# A nanobody against an NfeD-like domain

A tryptophan in a loop near the end of the target chain is the most distinctive residue of this site, which also takes in strands, helical stretches and several charged side chains. The target is an NfeD-like C-terminal domain-containing protein from Actinomycetes.

Target sequence: MSDEAVIGCVGVLVIGTRGAAGPGEVLVRVRGGSETFLAWSPEPLPAGATVLVIESRGTRQVDVSAWHDPVDL

Starting nanobody: EVQVVESGGGLVQPGGSLRLSCAASGFTFSSRILGMGWYRQAPGNQHERVAIISLGGNTEYPDSVKGRFTISRDNAKNTGYLQMNSLKSEDTAVYYCATYPLGGNGVIVHYWGQGTQVTVSS

In silico complex, binder last:
Amino acid sequence: MSDEAVIGCVGVLVIGTRGAAGPGEVLVRVRGGSETFLAWSPEPLPAGATVLVIESRGTRQVDVSAWHDPVDL
Amino acid sequence: EVQVVESGGGLVQPGGSLRLSCAASGFTFSSRILGMGWYRQAPGNQHERVAIISLGGNTEYPDSVKGRFTISRDNAKNTGYLQMNSLKSEDTAVYYCATYPLGGNGVIVHYWGQGTQVTVSS
């Protein structure tokens, strides 16, 4: 079941991703609160990384990519 | 070439309203703009994010503008908007729109406009 509402939302990895070796966990600010999803990325990303959700796989799994808020540049 | 163009800035008295627009164009293929954000910078200050909206419609605001500013987007037109109500002198700044399209390689790309000046003065 795809969750379209989470696409483009900002999240922070609470458990880093391992690329093809496995998912991490992302805490996503969505629907007025925070929700945890399993997170996949093509390259490993460390815990604490800020990400955007780029796609929903359904079953509370998402694809993420690293994102740097322009305010921090 | 990708362009992001802000418009709608101007001079307004305290308590007034302005509506900013952000037009994004020039993508070479179907790019999904995962998010859009409005940022502001007053002279001598760092940039502050004042609103962000996801492709799915989720919004966030800092306490400094919450209840006064509303971000929206028209995904069909790749256009974003910032409605600013109850403006205060401390809202005086250059306002920038940033867009976050997903690139063909899965990397998120940032595009900024040149900004639009908002001046709140009696």

All structures and outcomes here are computed predictions, untested by experiment. Numbering runs sequentially along each chain and follows no antibody scheme.

That tryptophan, target Trp67, initially meets the binder's CDR2 and CDR3 loops, while the binder's framework lies against target Asp69, Pro70 and Val71. Each mutant is made from, and compared with, the best design so far, called the reference.

## 1. Glu60Met

What happens when a glutamate in the binder's CDR2 becomes methionine?

Prediction: The mutant ranks lower than the starting design. Glu60 forms a salt bridge with target Arg29. Methionine lies against target Val10 and Arg29 but has no charge, so packing appears to be a poor substitute for the ion pair.

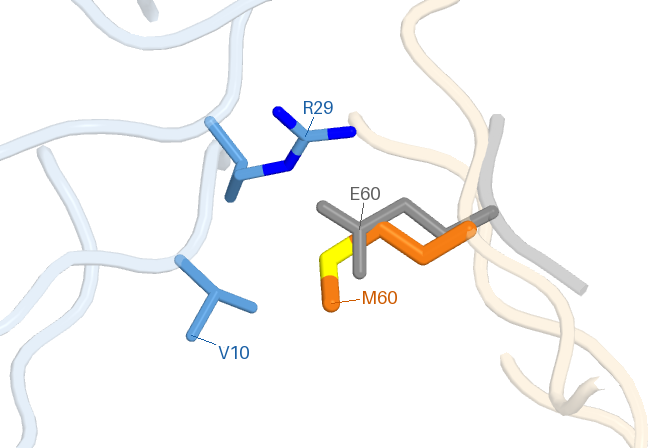
Glu60Met beside target Val10 and Arg29, with the old side chain gray, the new one orange and target residues blue. These views use one predicted model apiece and draw its polar contacts as dashes; only those that persist from model to model count as bonds in the text.

## 2. Gly106Arg

How does arginine fare in place of this CDR3 glycine?

Prediction: The ranking is about the same, and the reference stays. Arginine keeps the backbone hydrogen bond to target Ser65, touches target Ile54 and pairs with target Asp63. The cost of ordering and desolvating a long, charged side chain may cancel those gains.

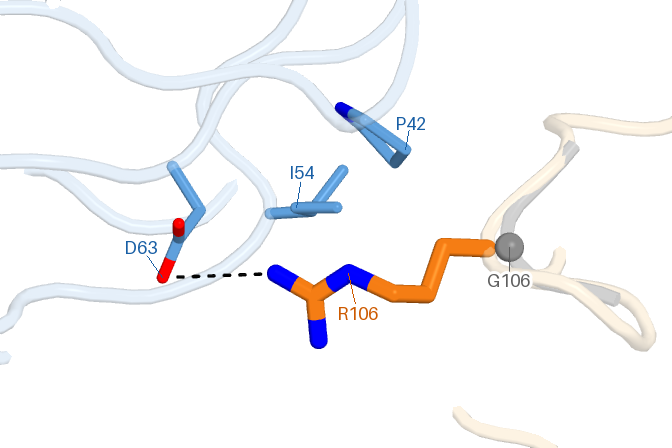
Gly106Arg with target Pro42, Ile54 and Asp63.

## 3. Tyr100Trp

What does a larger aromatic side chain do in CDR3?

Prediction: This mutant is predicted to bind more tightly and becomes the reference. Tyrosine rests on target Trp67 and Pro70; tryptophan keeps both and reaches target Leu52. Its broader ring probably covers this hydrophobic patch better, although binder Ile52 loses touch with target Trp67.

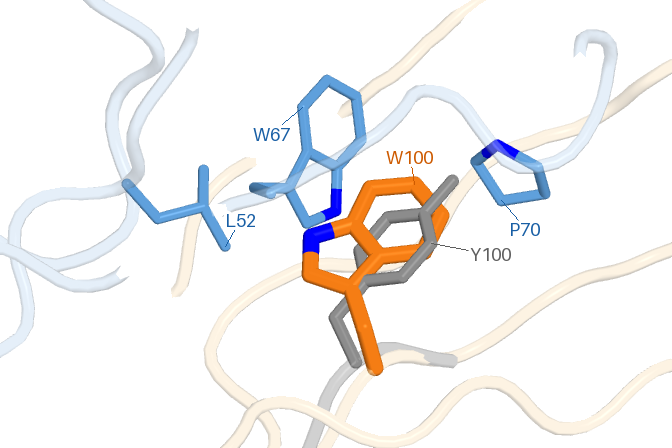
Tyr100Trp with target Leu52, Trp67 and Pro70.

## 4. Arg32Tyr

What if a CDR1 arginine becomes tyrosine?

Prediction: Computed binding is weaker. Arg32 makes a salt bridge with Glu55 on a target strand, whereas tyrosine finds no lasting partner. The missing charge pair is the likely cause.

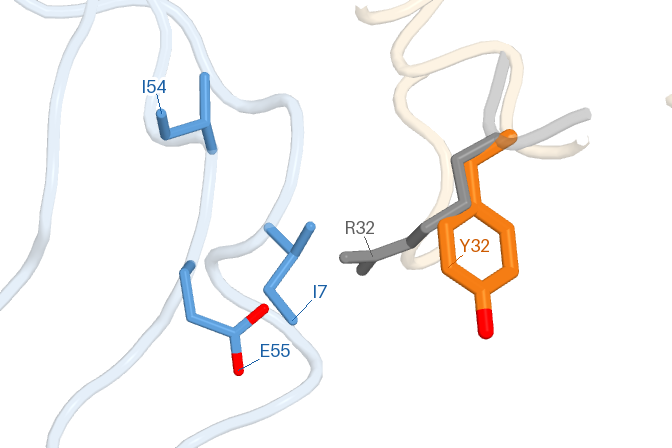
Arg32Tyr with target Ile7, Ile54 and Glu55.

## 5. Glu60Thr

How does a short, polar threonine do at binder position 60?

Prediction: It ranks far lower. The packing and salt bridge with target Arg29 disappear, and threonine only grazes target Glu4. Binder Gly56 also loses its backbone hydrogen bond to target Ile7. Methionine at least reaches Arg29, which suggests that length matters alongside charge.

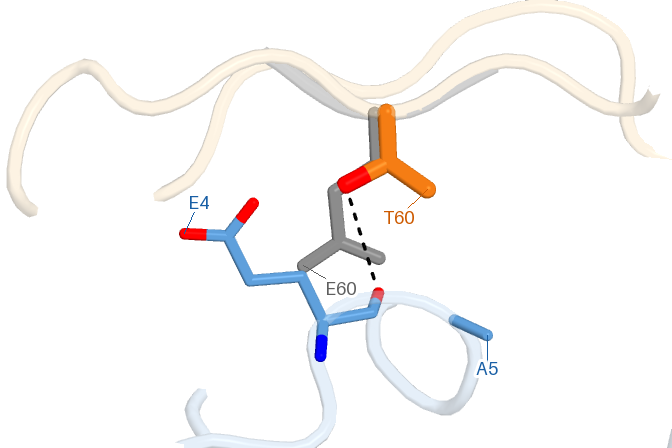
Glu60Thr with target Glu4 and Ala5, the old binder superimposed on the new pose.

## 6. Ser54Asn

What follows when a CDR2 serine becomes asparagine?

Prediction: The mutant is predicted to bind much more weakly. Both side chains sit against target Gly8 and Cys9, but with asparagine, binder Gly56 and Asn58 lose their hydrogen bonds to the target backbone at Ile7 and Arg29, respectively. The extra bulk may displace the loop.

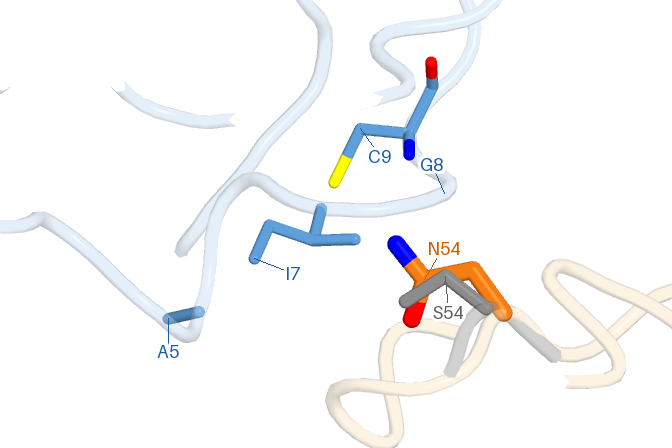
Ser54Asn with target Ala5, Ile7, Gly8 and Cys9.

## 7. Arg32Asn

What does a neutral amide do at position 32 of CDR1?

Prediction: The replacement is inferior by the score. Asparagine gives up the salt bridge to target Glu55 and makes no stable contact of its own, so polarity alone seems insufficient.

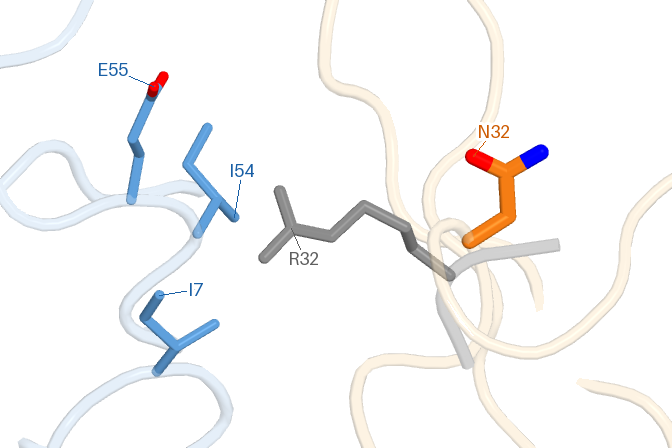
Arg32Asn with target Ile7, Ile54 and Glu55.

## 8. Ser54Leu

What if binder Ser54 becomes a hydrophobic leucine?

Prediction: Modelled binding is far weaker. Leucine extends serine's contact with target Gly8 and Cys9 to Val10, but binder Asn58 comes away from Cys9. Larger residues fare badly whether polar or nonpolar, which points to a shortage of room against this strand.

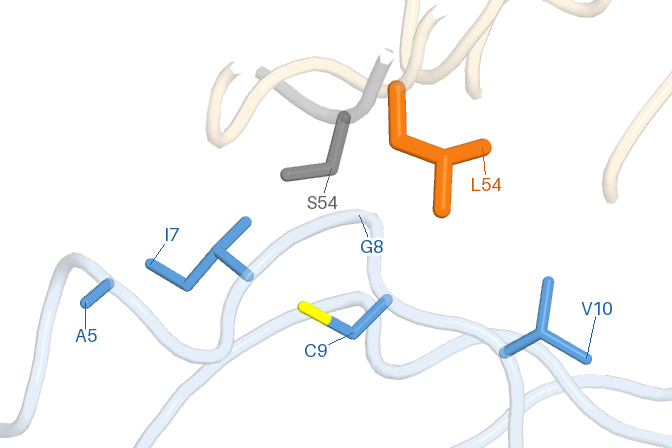
Ser54Leu with target Ala5, Ile7, Gly8, Cys9 and Val10.

## 9. Asn58Tyr

How does an aromatic ring compare with this CDR2 amide?

Prediction: Tyrosine ranks lower. It preserves the packing against target Cys9 and Val30 and leans on target Arg29, but loses asparagine's hydrogen bonds to the backbone of Arg29 and Arg31. A compact amide probably matches that backbone better.

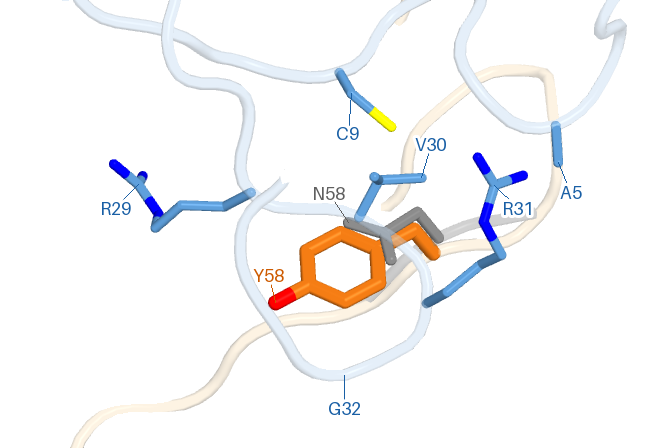
Asn58Tyr with target residues including Cys9, Arg29, Val30 and Arg31.

## 10. His110Ile

What comes of exchanging a CDR3 histidine for isoleucine?

Prediction: Weaker binding is expected. In the reference, histidine hydrogen-bonds to target Trp67 and the backbone of target His68, and touches target Pro70 and Leu73. Isoleucine retains only Pro70, plausibly because its side chain offers neither a flat ring nor polar atoms.

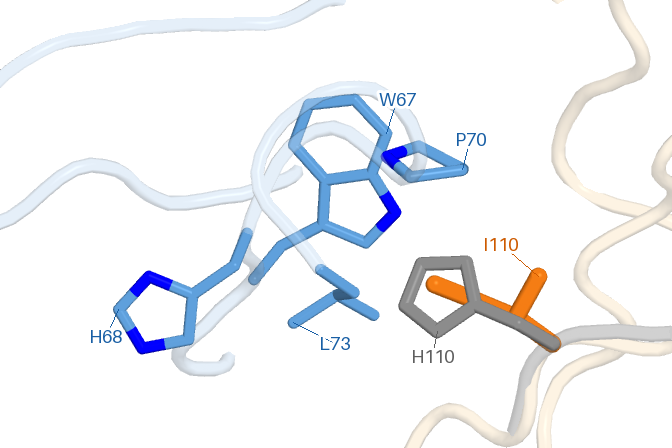
His110Ile with target Trp67, His68, Pro70 and Leu73.

## 11. Gly106Pro

What happens with proline at position 106 of CDR3?

Prediction: The mutant ranks below the reference. The backbone hydrogen bond to target Ser65 is gone, and proline merely brushes target Glu43, Ser65 and Ala66. Proline restricts the backbone and lacks an amide hydrogen, which may explain why it loses a bond that glycine and arginine both make.

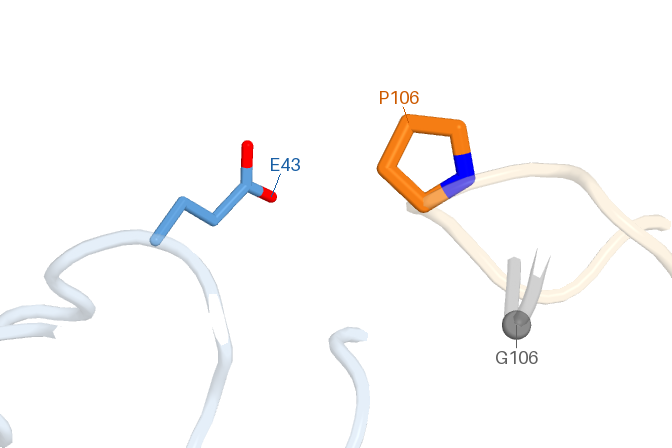
Gly106Pro with target Glu43, the old binder superimposed on the new pose.

## 12. Ile108Val

What is the effect of shortening this CDR3 isoleucine to valine?

Prediction: The mutant is predicted to bind more weakly. Isoleucine spans target Leu52, Ser65 and Trp67, while valine reaches only Leu52. In this reference, the shorter side chain may leave the patch around Trp67 less well covered.

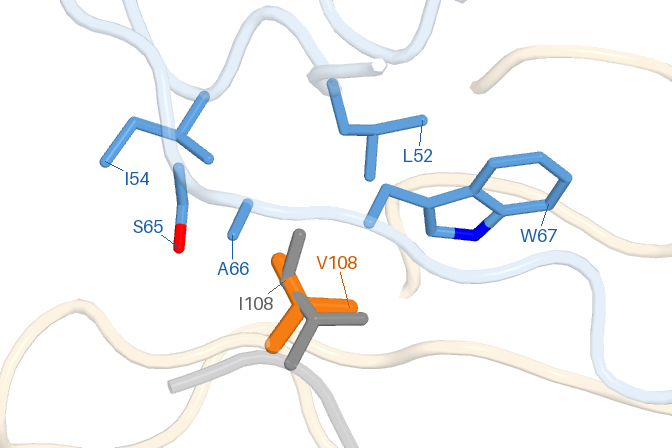
Ile108Val with target Leu52, Ile54, Ser65, Ala66 and Trp67.

## 13. Leu55Arg

What if a CDR2 leucine becomes arginine?

Prediction: By the score, arginine is inferior. Either residue lies against target Ile7, a nonpolar partner that presumably suits leucine better. Binder Asn58 also loses contact with target Val30.

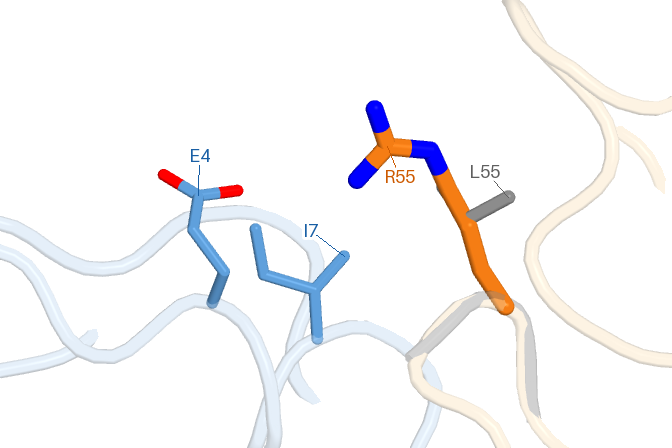
Leu55Arg with target Glu4 and Ile7.

## 14. Arg32Ser

How does a small serine fare in place of binder Arg32?

Prediction: It ranks lower. Serine loses the bridge to target Glu55 and settles on nothing else. Aromatic, amide and small hydroxyl replacements now agree, strengthening the inference that this position needs a long, positive side chain.

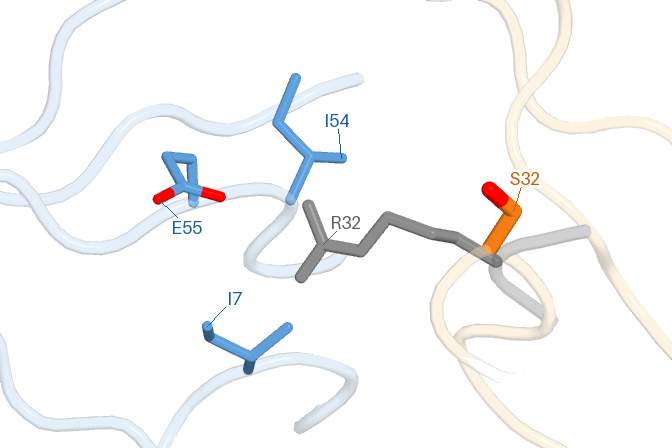
Arg32Ser with target Ile7, Ile54 and Glu55.

## 15. Gly35Leu

What happens when a CDR1 glycine becomes leucine?

Prediction: Modelled binding is stronger, and this mutant, which also carries Trp100, becomes the reference. Glycine has no persistent target contact, whereas leucine nestles against target Leu52 and Trp67. Filling that hydrophobic space apparently outweighs losing the backbone hydrogen bond between binder Gly56 and target Ile7. Binder Arg49 is also no longer close to target Arg29, which may ease repulsion.

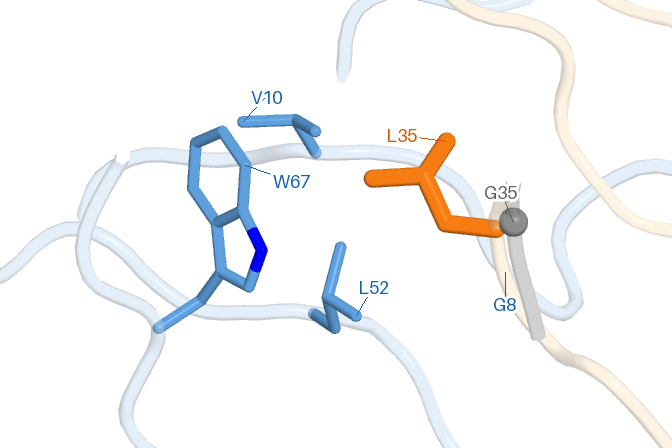
Gly35Leu with target Gly8, Val10, Leu52 and Trp67.

## 16. Leu35Val

How does valine compare with leucine at that CDR1 position?

Prediction: Valine ranks lower, so Leu35 stays. Valine touches target Gly8 and Leu52 but misses target Trp67, suggesting that reach matters as well as hydrophobicity.

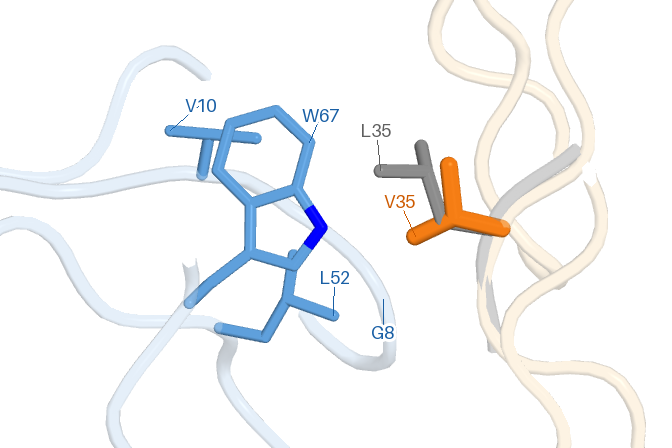
Leu35Val with target Gly8, Val10, Leu52 and Trp67.

## 17. Ile108Leu

What does moving the side-chain branch do at binder position 108?

Prediction: Computed binding is essentially unchanged, and the reference stays. Isoleucine now contacts target Leu52 and Ile54. Leucine keeps Leu52 and exchanges Ile54 for target Ser65, apparently an even trade.

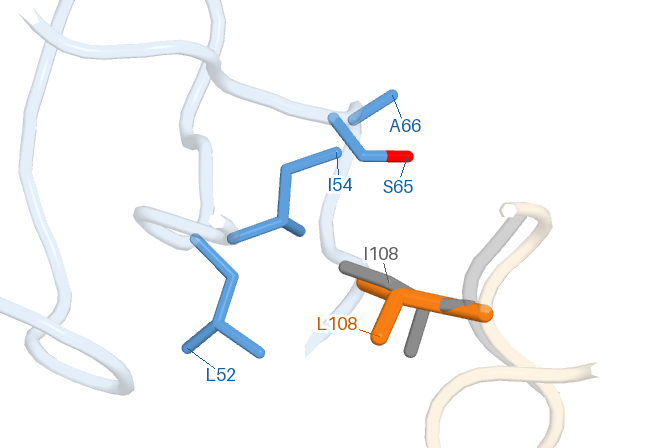
Ile108Leu with target Leu52, Ile54, Ser65 and Ala66.

## 18. Ile108Val

What does valine do at this CDR3 position in the current reference?

Prediction: The mutant ranks higher and becomes the reference. Valine keeps target Leu52 and gives up target Ile54, while binder framework His47 gains contact with target Val71. These contacts do not clearly explain the gain. The same replacement ranks lower in mutant 12, whose only difference is glycine at position 35. Perhaps binder Leu35, by covering target Trp67, makes a smaller residue at 108 the better fit.

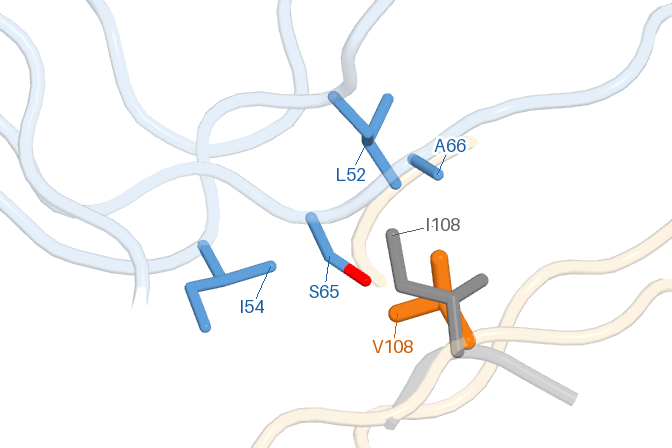
Ile108Val with target Leu52, Ile54, Ser65 and Ala66.

## The resulting design

The best design overall is Gly35Leu+Tyr100Trp+Ile108Val. It ranks far higher than the start, and its interface is predicted with confidence.

Final sequence: EVQVVESGGGLVQPGGSLRLSCAASGFTFSSRILLMGWYRQAPGNQHERVAIISLGGNTEYPDSVKGRFTISRDNAKNTGYLQMNSLKSEDTAVYYCATWPLGGNGVVVHYWGQGTQVTVSS

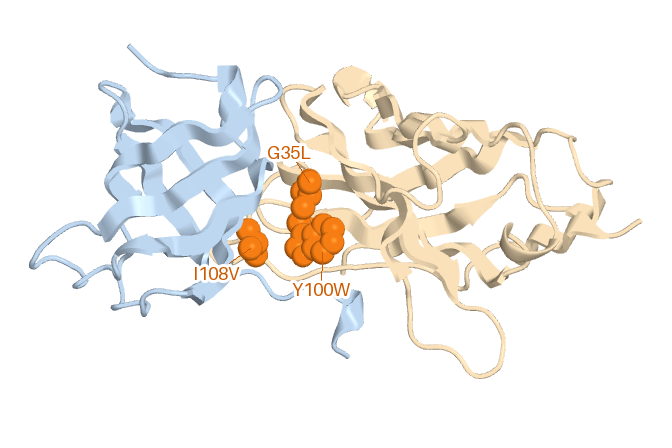
The final complex, with the target pale blue, the binder pale orange and the side chains of Gly35Leu+Tyr100Trp+Ile108Val as orange spheres.

## What does this target want from a binder?

The predictions favor hydrophobic cover over target Leu52, Trp67 and Pro70, supplied by a broad aromatic ring at binder position 100 and leucine's reach at 35. The preferred size at 108 depends on context: isoleucine beats valine with Gly35, but valine leads with Leu35. A rejected replacement can therefore deserve another look once the surrounding packing changes.

Around that patch, the predictions favor long, complementary charges, with binder Arg32 facing target Glu55 and binder Glu60 facing target Arg29. In CDR2 they prefer a small residue at 54, a nonpolar one at 55 and an amide at 58 that bonds to the target backbone. In CDR3 they prefer histidine to isoleucine at 110, and a backbone at 106 that can bond to target Ser65. Binder framework Tyr39, His47, Arg49 and Trp112 meet the target from Asp69 to Val71, though no mutant probes them.

The changes to avoid, by these predictions, are above all added bulk at binder position 54 and a short, neutral residue at 60, followed by other losses of the salt bridges at 32 and 60, arginine at 55, tyrosine at 58 and proline at 106.